Designing a minibinder for bacterial 6-carboxy-5,6,7,8-tetrahydropterin synthase

The site on this bacterial 6-carboxy-5,6,7,8-tetrahydropterin synthase poses a mixed chemical problem. An arginine-rich helix lies beside strands and loops where leucines and prolines alternate with polar amides, so a binder has to cover nonpolar surface while accommodating charges and hydrogen-bonding groups. The structures and binding effects described here come from a structure prediction model, and are presumably reasonable estimates rather than measurements.

Target sequence: MGRTFRIEVDKDYFNFASAHFLVFADGKREPLHGHNYQVSVAVEGELDRAGMVLDFITFKPLVKQVCDELDHRTLIQQNCPNLKIQGEGKHVEVLYKGQRIVLPRRDALLLPIANTSTELLAEYIAGQLRRRVRQKFPGAKLKVIEVGVEETRGQRGFYKGAF

Starting binder, 91 residues: GPVTTTVFRREVAADSLGLRSVEAELIVDADGRRWFDLDIDYGAGGQTVAVSMPPERAIRTAENLVERFDLSDANKATIRELIAEMREAAR

The two are predicted to dock like this:
């Protein structure tokens, strides 16, 4: 029919500990530091034959998989215009003006985003989930995905978009 | 499910970051919305980034590979060919 419904998942284990830094609008970089991030996800859509938007038993592990891929990584905003990223043997080098951040390659996660704000991390996570959900629920009639990323208690960035 | 998919893939020769390939898959959903599933294989780094994103962001990501990575001129030309195909397909 035309009715849409919403589900939300917000489990304690939807978390990742990562290092990051922002580059502000004026082009200045903050120091490298870390957070214990918490993730929440909402999905809106029509019901399936069993009366569910998505089966929670199948959906929750997808959220955890995305969180686990970010966990214990240094997040690097590949699309930031103020940064140059290059390889150095088994390391990656991130250049910001005269400053170098050198990491073992496996410690760095290069993300196709302009900055590592909670909003853009939320958008990235939504894209990861969109792909996985399409694969696991090919017949689902989903409309909206919303992802929240909390870097400290009470501070969340959100992405809301088409599914 | 997806209505139509088209795959664009380029492999590149040796670079300092170990970039091996970029694959973009255009998905046109039932509502006519366009998405790229972008797979960037950083082979030597053991990372493949696979994410669904709007076409303009996928294209910008591929452009950044050309601009920010230490690629040979031949590899840059190869990725630029991919970008041109992505732009044409996204129209």
């Amino acid at each position: 029919m035309g009715r849409t419904f919403r589900i939300e998942v917000d489990k304690d284990y939807f978390n990742f500990a990562s290092a990051h830094f922002l580059v502000f609008a004026d082009g200045k970089r903050e120091p490298l530091h870390g957070h214990n991030y918490q993730v929440s996800v909402a999905v809106e859509g029509e019901l399936d034959r069993a009366g569910m938007v998505l089966d929670f038993i199948t959906f929750k592990p997808l959220v955890k998989q995305v969180c686990d891929e970010l966990d214990h990584r240094t997040l690097i905003q590949q699309n930031c215009p103020n940064l140059k990223i290059q390889g150095e043997g088994k390391h990656v080098e991130v250049l910001y003006k005269g400053q170098r951040i050198v990491l073992p390659r496996r410690d760095a996660l290069l993300l196709p985003i302009a900055n590592t704000s909670t909003e853009l991390l939320a958008e990235y996570i939504a894209g990861q989930l969109r792909r996985r959900v399409r694969q696991k629920f090919p017949g689902a009639k989903l409309k909206v995905i919303e992802v929240g990323v909390e870097e400290t208690r009470g501070q969340r960035g959100f992405y809301k978009g088409a599914f | 499910g997806p209505v139509t998919t088209t795959v664009f893939r380029r492999e590149v020769a040796a670079d300092s970051l170990g970039l091996r390939s970029v694959e973009a898959e255009l998905i046109v959903d039932a509502d006519g919305r366009r998405w790229f599933d972008l797979d960037i294989d950083y082979g030597a780094g053991g990372q493949t980034v696979a994410v669904s994103m709007p076409p303009e962001r996928a294209i910008r990501t591929a452009e950044n590979l050309v601009e920010r990575f230490d690629l040979s001129d031949a590899n840059k030309a190869t990725i630029r060919e991919l970008i041109a195909e992505m732009r044409e397909a996204a129209r």

In the starting model, the binder's third strand sets D37 and D39 against the target's arginines, and its fourth strand runs past target P112 and Y124. Its first helix meets target N79 and P81, while loop residues Y42 and F69 share target Q78 and L110. This design is the first baseline, and each variant is compared with the best design up to that point.

The first mutation, V51Y in the fourth strand, leaves predicted affinity about the same. Tyrosine keeps the valine's packing on target P112 and Y124, reaches G127 and hydrogen bonds to the P112 backbone. Binder D39 meanwhile loses its salt bridge to target R131, which may offset those additions. Valine stays.

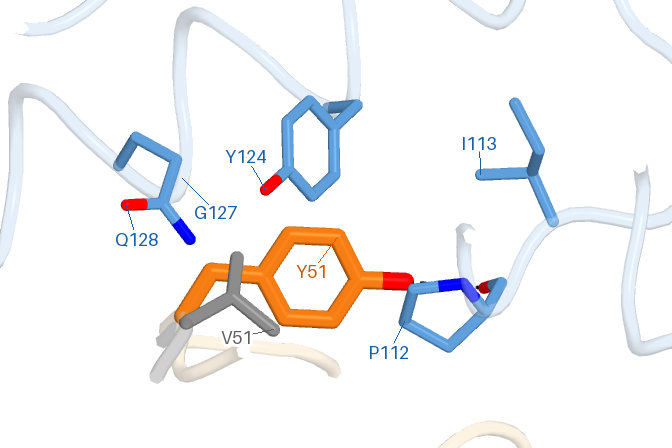
V51Y near target P112, Y124 and G127, with the old side chain gray, the new one orange and target residues blue. Dashes in these pictures mark polar contacts in a single prediction; the text goes by what most predictions agree on, which may be fewer bonds.

Combining Y42K with A50V gives a large predicted loss, and the model cannot place the binder reliably. In the baseline, Y42 hydrogen bonds to target Q78 and rests on R105 and L110, while fourth-strand A50 lies against R131. Lysine would put a positive charge near R105 and valine could crowd R131, but the pair does not separate these possibilities.

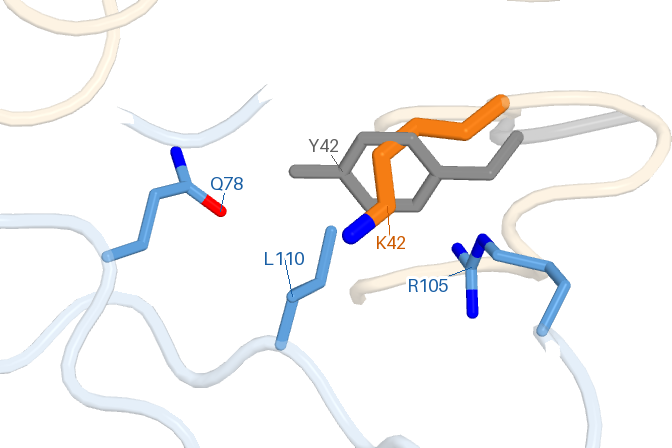
Y42K overlaid on the baseline pose, with target Q78, R105 and L110.

With Y42E and R68L, the binder is much less likely to bind, by the model, and has no dependable pose. Glutamate might complement target R105, but it lacks the ring that covers L110. Leucine also replaces the first-helix arginine lying against target P81, so either mutation could be responsible.

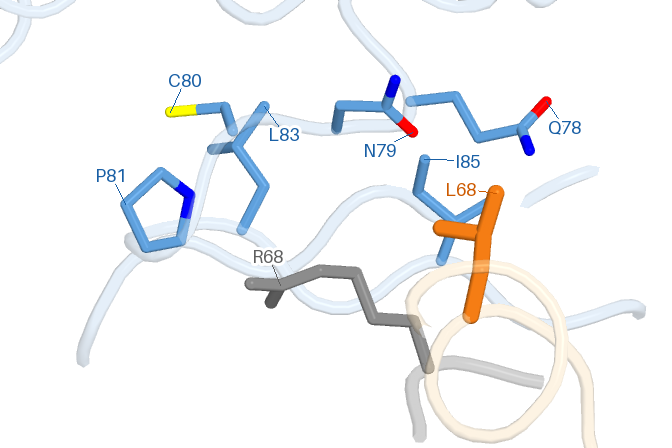
R68L overlaid on the baseline pose, with target Q78, N79 and P81.

For D37Q with F69Q, the predicted effect is strongly negative, and the binding mode becomes uncertain. Neutral glutamine cannot reproduce the salt bridges from D37 to target R131 and R134. At position 69, a polar amide replaces the ring that sits on target Q78 and L110. Both are plausible costs.

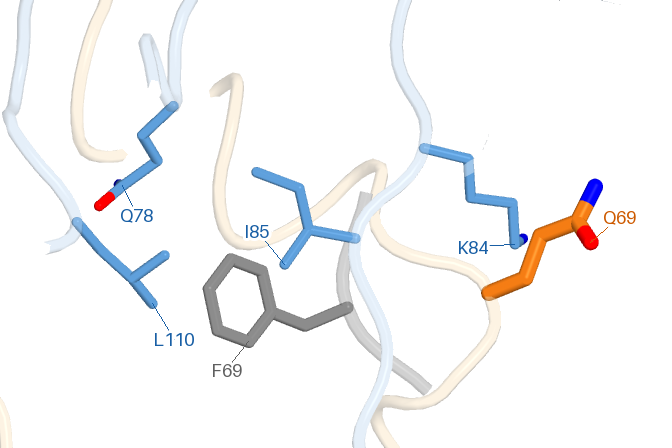
F69Q overlaid on the baseline pose, with target Q78, I85 and L110.

The modelled interface deteriorates sharply with A50E and R68V, leaving no trustworthy arrangement to inspect. An acid beside target R131 looks complementary, but glutamate needs much more room than alanine. Valine is shorter than the arginine that reaches target P81 and less suited to a helix. Their separate effects are unknown.

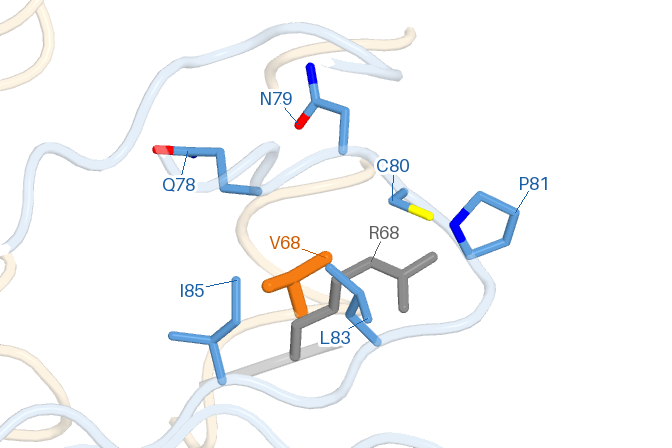
R68V with target Q78, N79 and P81.

Shortening a fourth-strand side chain with M53A has essentially no predicted effect. The methionine's contact with target P112 disappears, as does that of binder T61, and binder R33 comes close to the like-charged target R134. This part of the packing around P112 appears dispensable, though the variant offers no advantage and is not kept.

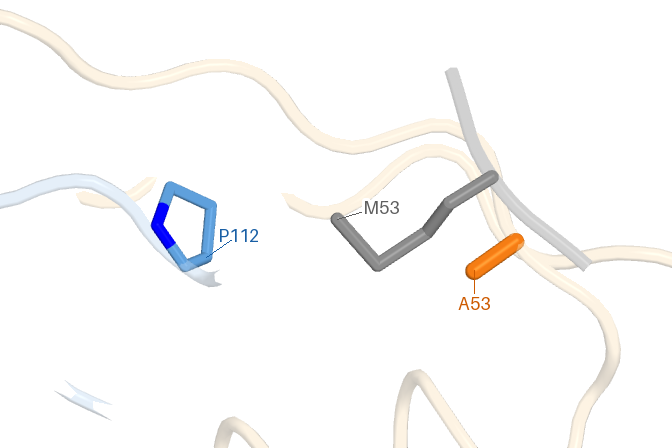
M53A beside target P112.

R68W alone makes predicted affinity far lower, and the model no longer settles on a pose. Tryptophan can stack well on proline, yet here it does not substitute for arginine at target P81. Since leucine and valine also appear only in variants with large predicted losses, the position may need a long, flexible side chain with a polar tip.

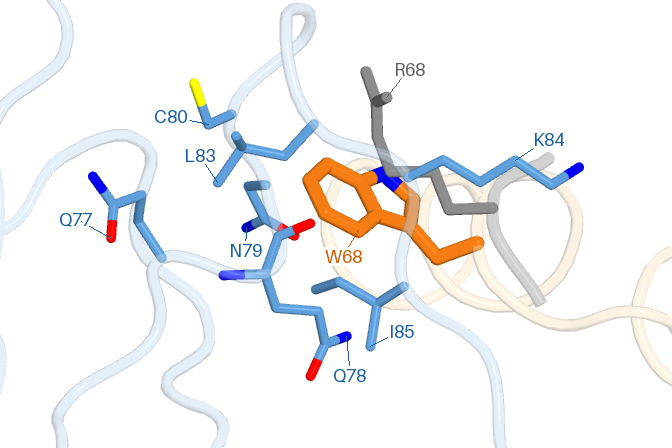
R68W overlaid on the baseline pose, with target Q78, N79 and L83.

F69R brings a large predicted loss, with the binder's placement unresolved. The original phenylalanine presents a nonpolar face to target Q78 and L110, and a charged group is probably costly to shelter there.

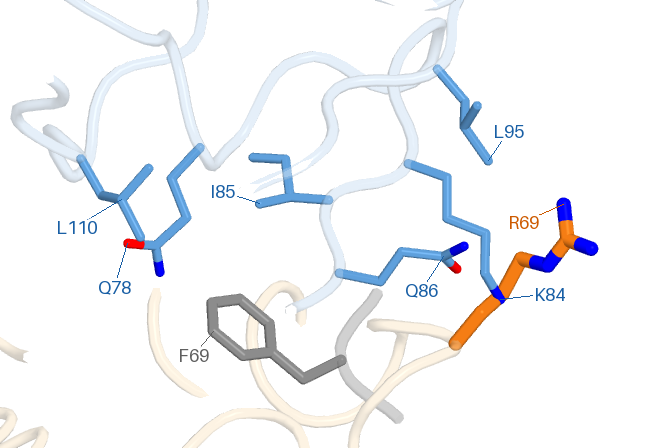
F69R overlaid on the baseline pose, with target Q78, I85 and L110.

The predicted effect of F69Y is strongly negative too, again without a reliable complex. Tyrosine retains the ring and adds only a hydroxyl, which suggests that the space by target Q78 and L110 tolerates little extra length or polarity.

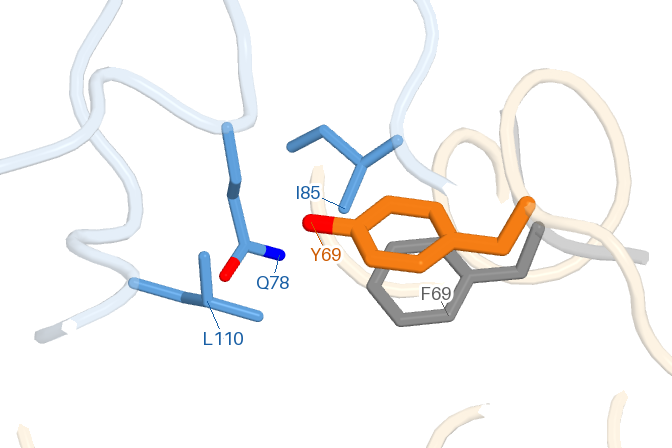
F69Y with target Q78, I85 and L110.

L65D, in the first helix, makes the design far less likely to bind, by the model, which finds no convincing pose. The leucine only grazes target Q78, so direct contacts do not explain the result. It may support the helix and the nearby F69 loop in a way that a charged aspartate cannot.

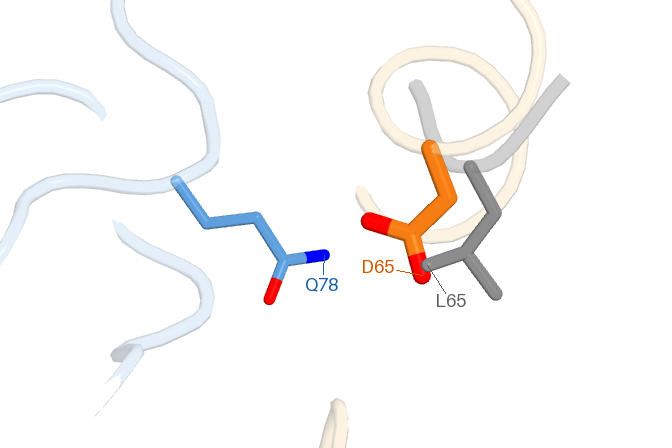
L65D overlaid on the baseline pose, with target Q78.

Pairing G45Y with R68L lowers predicted affinity greatly and leaves the orientation in doubt. Loop residue G45 sits at the fringe of target R105 and R106, where tyrosine adds bulk and restricts the backbone. The variant also gives up the arginine at target P81, so the tyrosine cannot be judged separately.

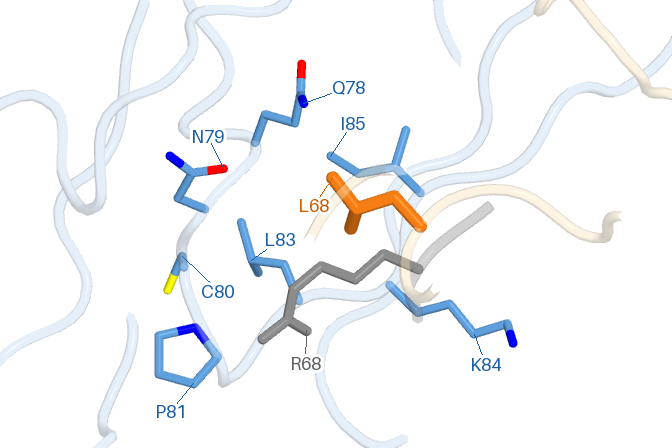
R68L overlaid on the baseline pose, with target P81, K84 and I85.

With F69L, the modelled interface deteriorates severely and no pose is well supported. Leucine is nonpolar, but smaller than phenylalanine and not flat. Taken with the other replacements, this suggests that the surface at target Q78 and L110 selects for the shape of a plain phenyl ring as well as its hydrophobicity.

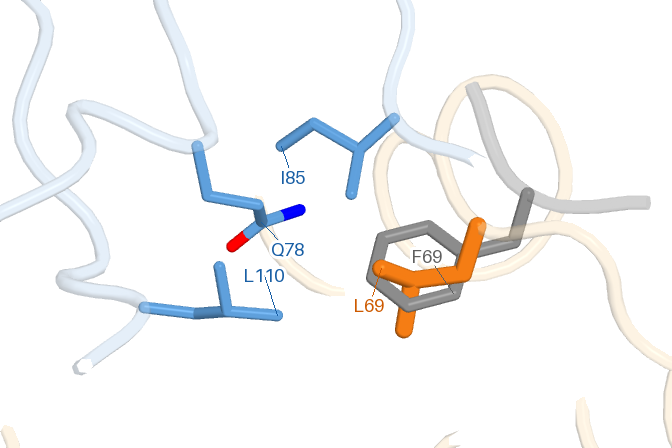
F69L with target Q78, I85 and L110.

A44I together with V51I yields a predicted gain. Loop residue A44 has no consistent contact, whereas isoleucine reaches target G87 and V92. I51 keeps P112 and Y124 and extends to G127, while target R131 gains packing from binder S52 and a hydrogen bond from the backbone of binder L38. Added nonpolar coverage may explain the gain, though neither mutation can take sole credit. Both enter the baseline.

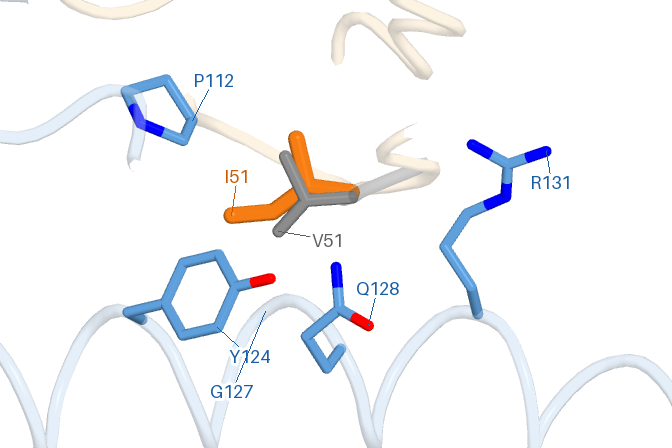
V51I with target P112, Y124, G127, Q128 and R131.

On this baseline, V49A in the fourth strand causes a large predicted loss. Alanine still touches target P112, as valine does, and binder M53 loses its contact there. That hardly explains the drop, given the earlier tolerance of M53A. The branched valine may fill the space more completely or hold the strand in shape.

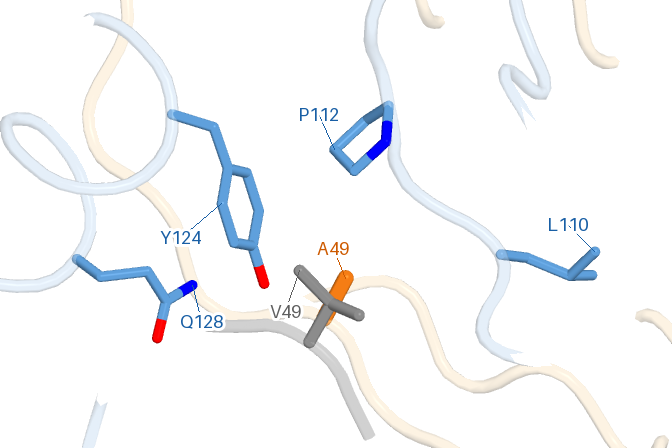
V49A with target L110, P112, Y124 and Q128.

The predicted effect of R57N, in the first helix, is positive. Arginine packs against target E123 and forms a salt bridge with it, whereas asparagine makes only marginal contact. Elsewhere, binder S16 gains a hydrogen bond to the target G87 backbone. The salt bridge may be worth little, and the shorter side chain may let the binder seat better. N57 is carried forward.

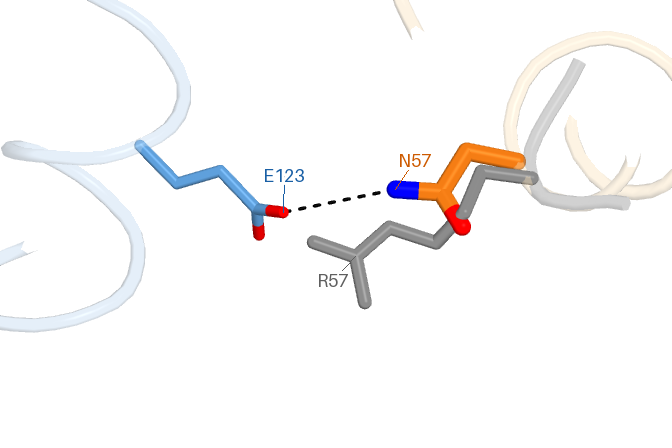
R57N beside target E123.

I27V leaves the modelled interface about as favorable as before. Neither side chain at this second-strand position touches the target consistently, so removing a methyl group plausibly matters little. The baseline keeps isoleucine.

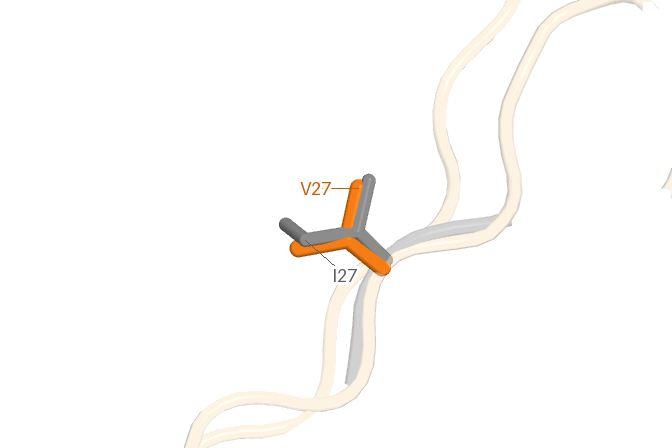
I27V, with no target residue close enough to be drawn.

Predicted affinity is lower with G45I and A50G. Isoleucine packs on target R105, which glycine only brushes, and position 50 keeps its backbone hydrogen bond to Q128. Binder L17 gains contact with target Q86, but the hydrogen bonds from binder S16 to G87 and from the binder D70 backbone to I85 are lost. A stiffer loop or a looser strand could be shifting the binder, and neither mutation is kept.

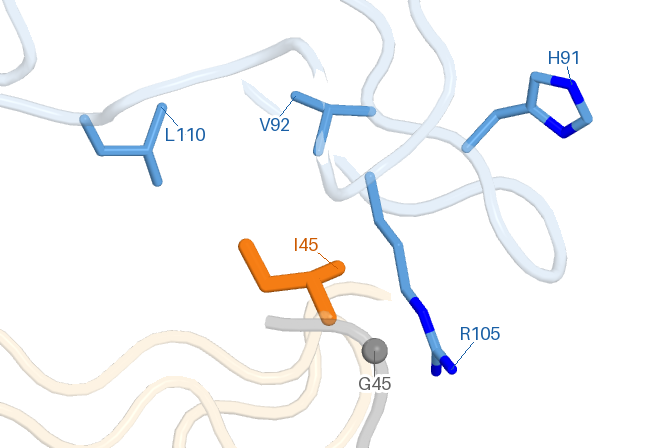
G45I with target V92, R105 and L110, the old binder overlaid on the new pose.

G18L produces a large predicted gain. The loop glycine has no lasting contact, while leucine nestles among target I85, Q86, G87, V92 and R105, apparently filling a vacant, largely nonpolar patch. The binder's N-terminus also engages, with G1 hydrogen bonding to the target F163 backbone and P2 lying on R134 and P138. These additions seem to outweigh the loss of the hydrogen bond from binder S16 to G87 and of packing by binder W35 on R134 and Q47 on L110. The mutation is kept.

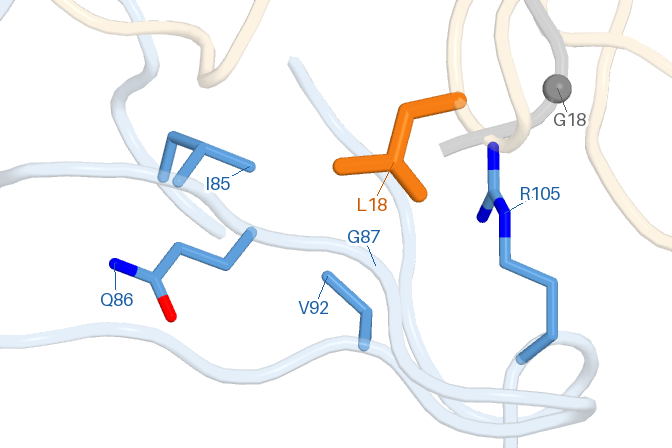
G18L with target I85, Q86, G87, V92 and R105.

That variant is the best overall. It carries G18L, A44I, V51I and R57N, has a confidently modelled interface, and has a far higher predicted affinity than the start.

Final binder: GPVTTTVFRREVAADSLLLRSVEAELIVDADGRRWFDLDIDYGIGGQTVAISMPPENAIRTAENLVERFDLSDANKATIRELIAEMREAAR

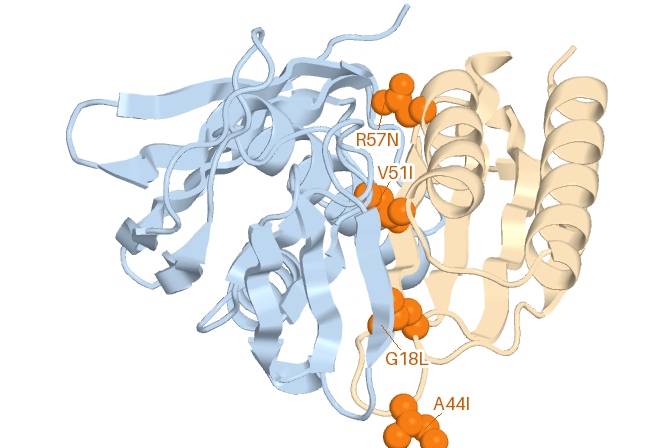
The final complex, with the target pale blue, the binder pale orange and side chains that differ from the start as orange spheres.

Against this target, the predictions favor well-fitted nonpolar side chains: leucine at binder position 18 for target I85 and V92, phenylalanine at 69 for Q78 and L110, and valine at 49 for P112 and Y124. They also favor retaining R68 against target P81 and L65 in the same helix. Isoleucines at 44 and 51 are supported only as a pair, and I44 has no steady contact in the final model. At 57, asparagine is preferred to arginine and ends up hydrogen bonding to target E123.

The final model also uses binder D37 and D39 against target R131, with D37 reaching R134, along with W35 on R130 and Y42 at Q78 and L110. These are sensible to preserve, although none is tested alone. Backbone hydrogen bonds to target I85, G127 and F163 help locate the binder. Positions 27 and 53 tolerate the smaller residues tried. The predictions argue against replacing F69 even with a close relative, shrinking V49, putting an acid at 65 or putting tryptophan at 68, and they give reason for caution in changing G45 or A50.